# Single and paired edits of a minibinder against fructose-1,6-bisphosphatase/inositol-1-monophosphatase

The target was a bacterial fructose-1,6-bisphosphatase/inositol-1-monophosphatase.

Target sequence: MMPPVSAEQAQLIRTLLRQVGQQAKRMATQPFDVSAKGPEDFVTSVDRALDRQLSTQFRTWFPDDGLITEENAQSVQAFRQSHVRLWLIDPIDGTEDFMRGRPNYAVMVGLLQNNQPIAGWVYSPVRDQLYWGGPHWGLFQTTGPSPVQPLLAQPPPPPSSDFCPIMIGERDRKNYGTVLKRQIPAAQFQGLGSFGLKVMEVIQGRAGLYLYLNGRVKLWDTTGPLALARAAGLVCCDLEGKALQFTADQLNLETLAHQQAILVAWPHYFEALQQPIQAAVSAA

Starting binder sequence: MVEEIYELYDEIEEHIDDDHPDLEEKFYDLYFKFMELYHENGGITEEEAKKFYQEFQEILKELLK

Structure prediction before any mutation:
């Protein structure tokens, strides 16, 4: 199995992501425009600037591949075209954290091939930390100027009455937190802004499971982080344990939002928690 | 001042429910105006911050009725 990009392309991508992410961090200290795309859904001029830079460069490097980016609504049409390889870009995942000066936002890139996530990049500008890899490729990381290192996926201790860390976003916690806590009294809910950074918490073993229920996450949010999760050996499925599908019938084709609920979990957390989670969600 | 607004916002968000749709709209509109002013101008004056804080406090007071 060949890597999804050449070694030279991988180096160019890492350099670009660090460059644009550090640019976003610098731009956060200067005035920028804010727009609302809907309730609690903001976009800034920084998001748009990064989107343009990333789009331009990926079109140059991969002119035969499809390209979809969050801030280019017309790019969604590329999903319906006959592209074997499709790049998905979220210039700033976690825009609320970005606007508040909080650290948990990320620049994210994913590669979908034949409707499967095969590669991902998650870059945290505040931590200057980049994670990347994919199934059949490996898992890698770098912090600042440090040499590339393997990313070691580390399972947490099994869930117990005193220890059950679960990643969950603020909206899902508001909507489901009480019923989840009733079914899993030991649950210790943890939240971050970025979808991708929450997945990285599970991969690195700081949480056992990430639960996403609200139906708003898009293909550009999921492709990269889920390629990394699959490479780490995590279960990536819906509430029934069916593998997540990246096909037209499981996506809203106007928005590319996923129609399946999403569990990203170490196998021992999935085995212990799937049934009580289903019970909690059904009762809600 | 700005951090206090964020803390108050987070407190109000915990109380927002479907029973107050007009208040919910006012809350998110107010937050958008605050974020727009703060970031587009590179900050807000102390007087502006107090006005936003007071308006958020009024929303919380109505929610707790």
């Amino acid at each position: 199995m060949m890597p999804p990009v050449s070694a030279e392309q991988a180096q160019l991508i890492r350099t670009l992501l660090r460059q644009v992410g550090q640019q976003a961090k610098r731009m956060a200290t200067q005035p920028f425009d804010v727009s609302a795309k809907g309730p609690e859904d903001f976009v800034t001029s920084v998001d748009r600037a990064l989107d343009r830079q990333l789009s331009t460069q990926f079109r140059t490097w991969f002119p035969d591949d499809g390209l979809i980016t969050e801030e280019n609504a017309q790019s969604v049409q590329a999903f319906r075209q006959s592209h074997v390889r499709l790049w998905l870009i979220d210039p700033i995942d976690g825009t609320e954290d970005f606007m508040r000066g909080r650290p948990n936002y990320a620049v994210m890139v994913g590669l979908l091939q034949n409707n499967q996530p095969i590669a991902g990049w998650v870059y945290s500008p505040v931590r200057d930390q980049l994670y990347w890899g994919g199934p059949h490729w490996g898992l890698f990381q770098t912090t600042g100027p440090s040499p590339v290192q393997p990313l070691l996926a580390q399972p947490p201790p099994p869930p117990s009455s005193d220890f059950c860390p679960i990643m969950i976003g603020e909206r899902d916690r508001k909507n489901y937190g009480t019923v989840l806590k009733r079914q899993i009294p030991a649950a210790q809910f943890q939240g971050l802004g970025s979808f991708g950074l929450k997945v990285m918490e599970v991969i690195q073993g700081r949480a056992g499971l990430y639960l996403y229920l609200n139906g708003r996450v898009k293909l550009w949010d999921t492709t990269g982080p889920l390629a990394l999760a699959r490479a780490a050996g995590l279960v990536c499925c819906d509430l029934e344990g069916k593998a997540l599908q990246f096909t037209a019938d499981q996506l809203n084709l106007e928005t590319l939002a996923h129609q399946q609920a999403i569990l990203v979990a170490w196998p021992h957390y999935f085995e212990a928690l799937q049934q009580p989670i289903q019970a909690a969600v059904s009762a809600a | 001042m700005v951090e206090e607004i964020y803390e108050l916002y987070d407190e109000i968000e915990e109380h927002i429910d479907d029973d107050h749709p007009d208040l919910e709209e006012k809350f998110y509109d107010l937050y958008f105006k605050f974020m727009e002013l703060y970031h587009e101008n590179g900050g807000i004056t102390e007087e502006e911050a107090k006005k936003f804080y007071q308006e958020f406090q009024e929303i919380l007071k109505e929610l707790l009725k």

All structures and changes in binding were computed, and none was measured.

## 1. p.Phe32Leu + p.Glu36Gln

The pair p.Phe32Leu + p.Glu36Gln came out far ahead of the starting design in the prediction and became the template for further edits. In the binder's second helix, Leu32 covered the same target residues as the phenylalanine had: Val34, Ser35, Ala36 and Phe42. Binder Glu36 had only grazed target Val34, whereas Gln36 rested against it and hydrogen-bonded to its backbone. A glutamine amide can donate a hydrogen bond that a carboxylate cannot, which may have helped, but neither edit was tested alone.

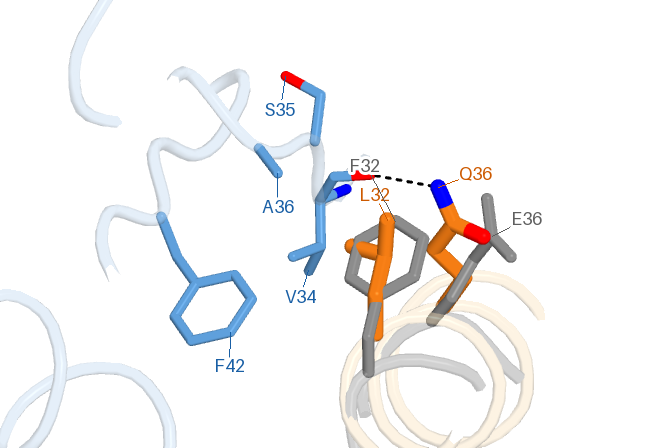
The edits p.Phe32Leu + p.Glu36Gln, with old side chains in gray, new ones in orange and target Val34, Ser35, Ala36 and Phe42 in blue. In every panel, a dashed line is a polar contact in that particular model; only those that persist from model to model count as bonds in the text.

## 2. p.Ile16Ala + p.Glu24Arg

With p.Ile16Ala + p.Glu24Arg, predicted binding was about the same, and the template was kept. Binder loop position 16 retained its backbone hydrogen bond to target Lys174. In the second helix, Arg24 replaced a like-charge approach to target Glu40 with a salt bridge, but lay near the positive target Arg216. These effects may have cancelled.

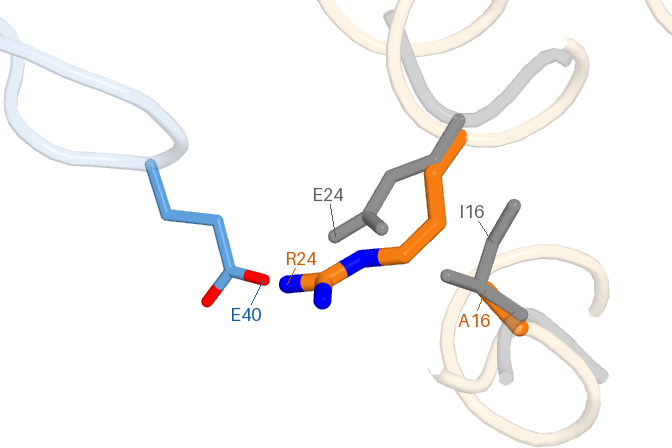
The edits p.Ile16Ala + p.Glu24Arg, with target Glu40.

## 3. p.Leu32Tyr

The edit p.Leu32Tyr made the design less likely to bind, by the model, and was dropped. Tyrosine met the same target residues as leucine, but binder Tyr31 lost its hydrogen bond to target Arg100, and binder Gln36 its packing against target Val34. The larger ring may have displaced its neighbors, at a cost that a new backbone hydrogen bond between binder Glu40 and target Phe32 did not offset.

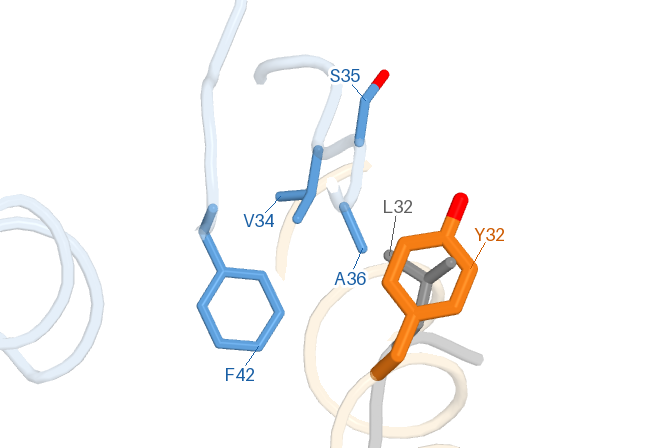
The edit p.Leu32Tyr, beside target Val34, Ser35, Ala36 and Phe42.

## 4. p.Glu13Lys

The p.Glu13Lys variant was expected to be a stronger binder and became the template. Glu13, in the binder's first helix, had placed a negative charge near target Glu40. Lysine instead formed salt bridges with target Glu40 and Glu170, while keeping the backbone hydrogen bond to target Lys174. Turning repulsion into attraction probably outweighed the accompanying costs, which included binder Asp10 approaching target Glu170 and binder Tyr31 losing some contact with target Glu96 and Arg100.

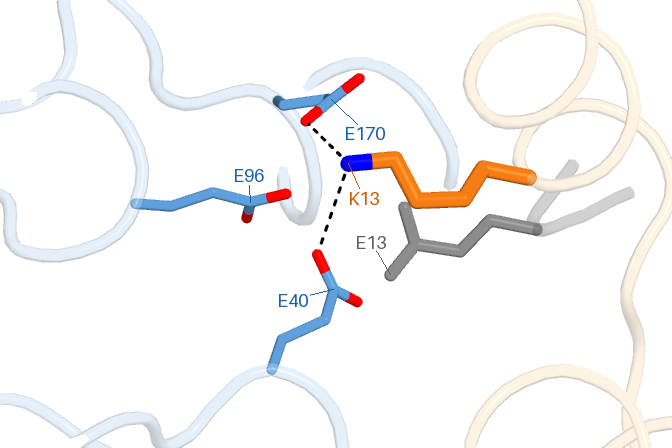
The edit p.Glu13Lys, with target Glu40, Glu96 and Glu170.

## 5. p.Ile16Leu + p.Glu40Asp

The combination p.Ile16Leu + p.Glu40Asp fell behind in the prediction and was discarded. Position 16 kept its backbone bond. Binder loop residue Glu40 had lain against target Asp33, despite their like charges, and hydrogen-bonded to the backbone of target Val34; the shorter aspartate merely brushed target Pro31. Neighboring binder His39 also lost its backbone bond to target Phe32 and its packing with target Val34 and Met99, a plausible source of the decline.

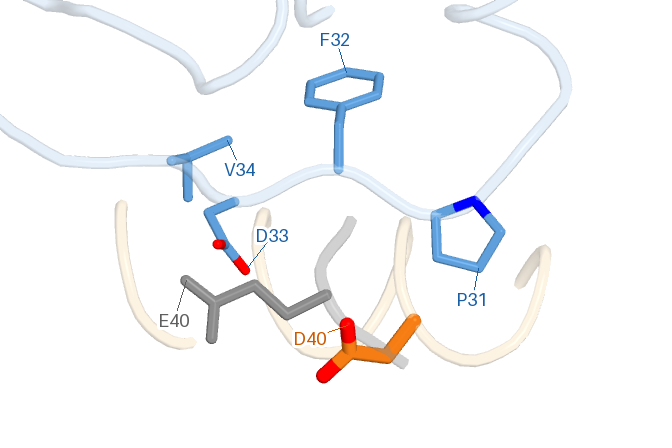
The edit p.Glu40Asp, with target Pro31, Phe32, Asp33 and Val34.

## 6. p.Tyr6Phe

By the model, p.Tyr6Phe left the design about as likely to bind, so the template stood. Either ring at this first-helix position lay against target Arg100, suggesting that the hydroxyl contributed little.

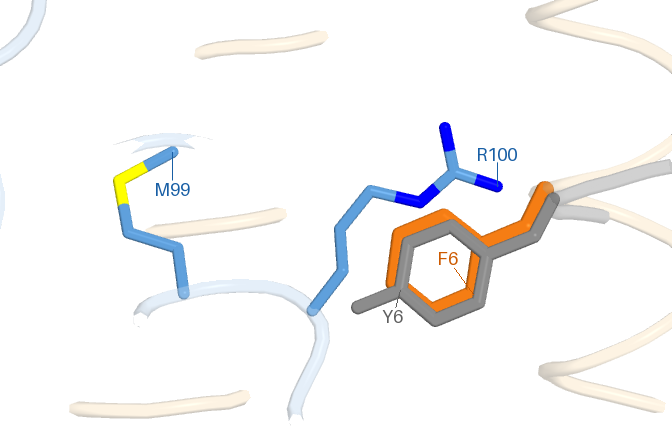
The edit p.Tyr6Phe, near target Met99 and Arg100.

## 7. p.Tyr6Phe + p.Leu8Ile

The pair p.Tyr6Phe + p.Leu8Ile came out roughly level in the prediction and was not retained. Binder Phe6 again rested on target Arg100. Neither side chain at position 8, in the same helix, had a lasting contact with the target, which fitted the neutral outcome.

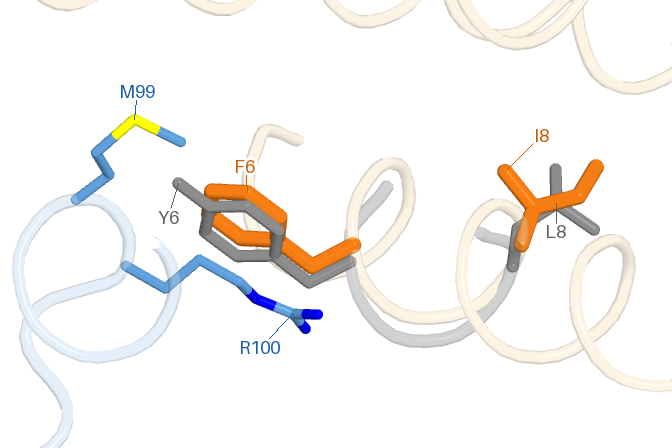
The edits p.Tyr6Phe + p.Leu8Ile, with target Met99 and Arg100.

## 8. p.Ile16Trp + p.His39Val

The variant p.Ile16Trp + p.His39Val was expected to be a far weaker binder and was rejected. In the template, His39 at the end of the second helix nestled against target Phe32, Val34 and Met99 and hydrogen-bonded to the backbones of Phe32 and Met99. The variant could not be placed reliably on the target, so its contacts were unknown. Loss of the histidine could have been responsible, as could the bulky tryptophan in the loop by target Lys174.

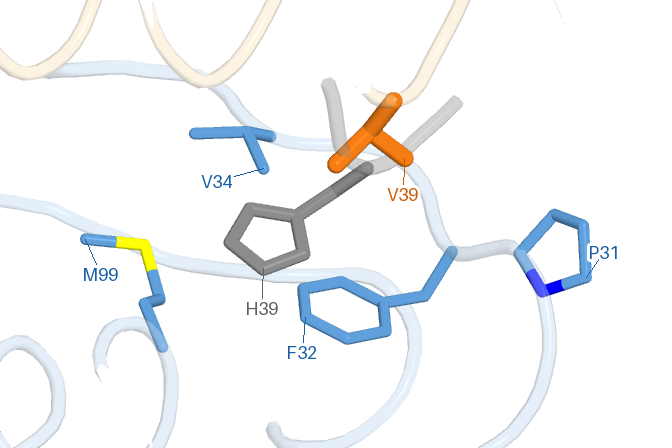
The edit p.His39Val, laid onto the template's pose, with target Pro31, Phe32, Val34 and Met99.

## 9. p.Met35Leu + p.Glu40Ser

Together, p.Met35Leu + p.Glu40Ser made binding more likely, by the model, and both entered the template. In the second helix, Met35 had contacted only target Met99, whereas the branched Leu35 also reached target Val34 and Phe42. Binder Ser40 gave up the glutamate's contacts, including the like-charge approach to target Asp33, and scarcely reached target Pro31. Unlike in trial 5, binder His39 held its contacts, and binder Asn41 settled against target Pro31. Fuller hydrophobic packing and reduced repulsion may both have contributed, but their shares could not be separated.

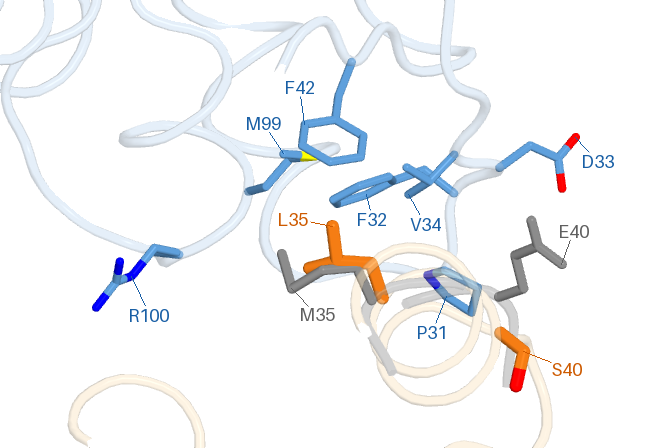
The edits p.Met35Leu + p.Glu40Ser, with target Pro31, Phe32, Asp33, Val34, Phe42, Met99 and Arg100.

## 10. p.His39Met

The prediction put p.His39Met behind the template, which was kept. Methionine preserved the packing with target Phe32, Val34 and Met99 and the backbone bond to Phe32, but lost the histidine's hydrogen bond to the Met99 backbone. Binder Tyr31 also ceased to lean on target Glu96. Hydrophobic bulk alone therefore seemed insufficient at position 39.

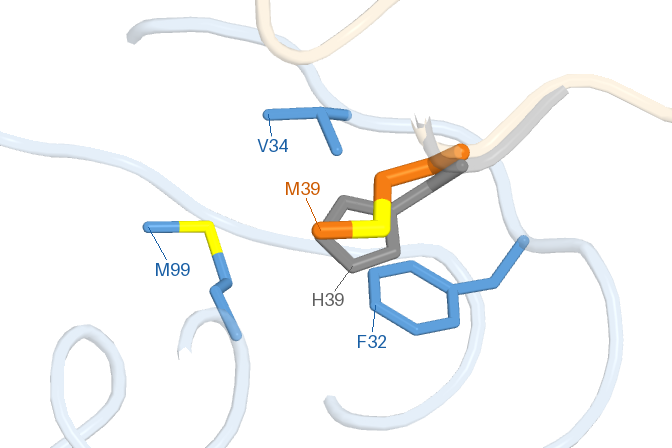
The edit p.His39Met, among target Phe32, Val34 and Met99.

## 11. p.Tyr31His + p.Leu32Ile

The edits p.Tyr31His + p.Leu32Ile were expected to give a weaker binder and were not carried forward. Tyr31, in the second helix, had touched target Phe42 and Glu96 and hydrogen-bonded to the latter; the shorter histidine retained only Phe42. Binder Ile32 contacted the same residues as leucine. New salt bridges from binder Lys13 and Glu14 to target Glu96 and Arg173, respectively, did not compensate. The lost tyrosine contacts offered one explanation, although isoleucine's lower helix propensity could also have mattered.

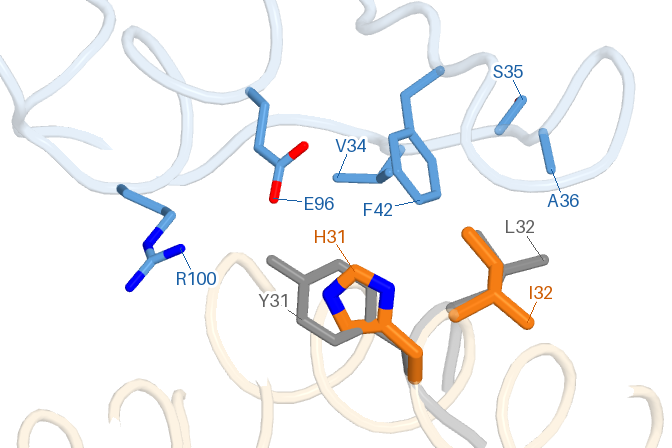
The edits p.Tyr31His + p.Leu32Ile, with target Val34, Ser35, Ala36, Phe42, Glu96 and Arg100.

## 12. p.Ile5Val

Predicted binding hardly moved with p.Ile5Val, and the template remained. Neither residue at this first-helix position engaged the target consistently.

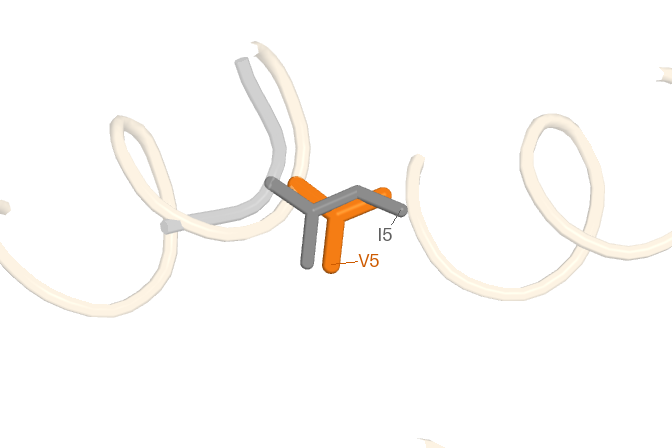
The edit p.Ile5Val, with no target residue near enough to be drawn.

## 13. p.Tyr6Trp + p.Asn41Ile

The design bearing p.Tyr6Trp + p.Asn41Ile was about even with the template in the prediction and did not replace it. Binder Trp6 still lay on target Arg100, and loop residue Ile41 on target Pro31. Binder Asp10 and Glu14 gained salt bridges to target Arg102 and Arg173, respectively, while binder Leu35 lost contact with target Phe42, possibly an even trade.

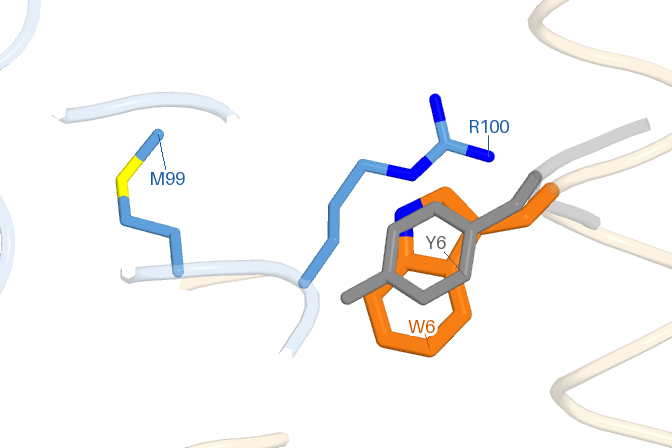
The edit p.Tyr6Trp, near target Met99 and Arg100.

## 14. p.Leu32Met

With p.Leu32Met, the design was less likely to bind, by the model, so leucine stayed. Methionine kept contact with target Ser35, Ala36 and Phe42 but not Val34. Its flexible, unbranched chain probably fitted this strand surface less closely.

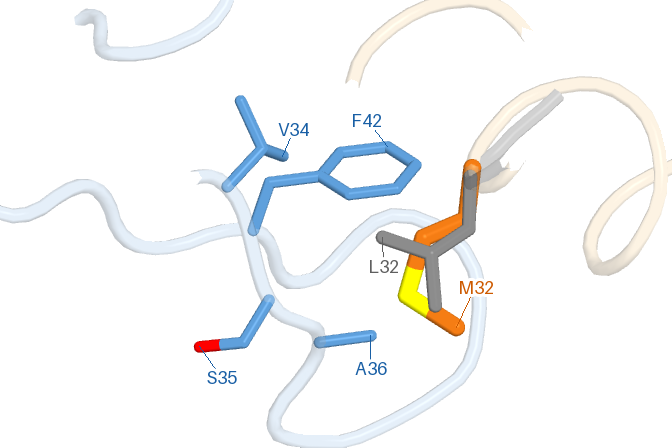
The edit p.Leu32Met, beside target Val34, Ser35, Ala36 and Phe42.

## 15. p.Glu14Gln + p.Tyr28Asn

The pair p.Glu14Gln + p.Tyr28Asn left expected binding essentially unchanged and was not adopted. First-helix position 14 stayed at the fringe of the interface. In the second helix, Tyr28 had covered target Pro39 and Glu40 and hydrogen-bonded to the latter, whereas Asn28 only skimmed Pro39. The contacts did not explain why this loss was tolerated.

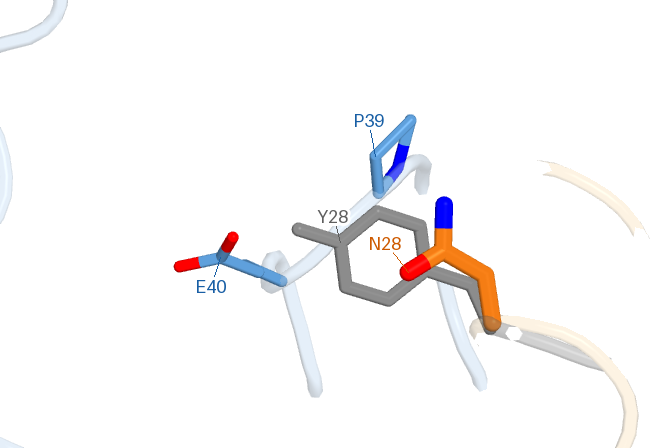
The edit p.Tyr28Asn, with target Pro39 and Glu40.

## Best design and target preferences

The best design carried p.Glu13Lys + p.Phe32Leu + p.Met35Leu + p.Glu36Gln + p.Glu40Ser. It came out far ahead of the starting design in the prediction, with a confidently modelled interface.

Final binder sequence: MVEEIYELYDEIKEHIDDDHPDLEEKFYDLYLKFLQLYHSNGGITEEEAKKFYQEFQEILKELLK

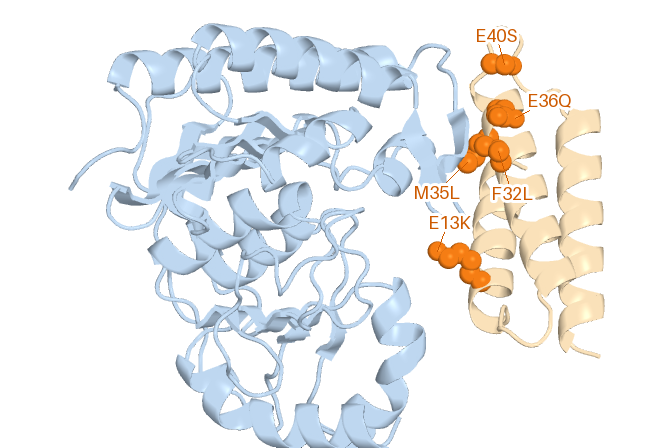
The final complex, with the target in pale blue, the binder in pale orange and side chains that differ from the start as orange spheres.

The predictions favored a binder whose second helix covered the hydrophobic patch formed by target Phe32, Val34, Phe42 and Met99. Leucine suited binder position 32 better than tyrosine or methionine. Histidine at 39 combined packing with hydrogen bonds to the target backbone, and tyrosine at 31 reached target Glu96. Binder Leu35, a hydrogen-bonding Gln36 and a small, neutral Ser40 belonged to favored designs, although these positions, like 31, were edited only in pairs.

On the first helix, the predictions favored a positive side chain at 13, facing target Glu40 and Glu170, and accepted each aromatic ring tried at 6, against target Arg100. They argued against an acidic residue at 13, a tyrosine or unbranched chain at 32, and edits that removed His39 or loosened its contacts.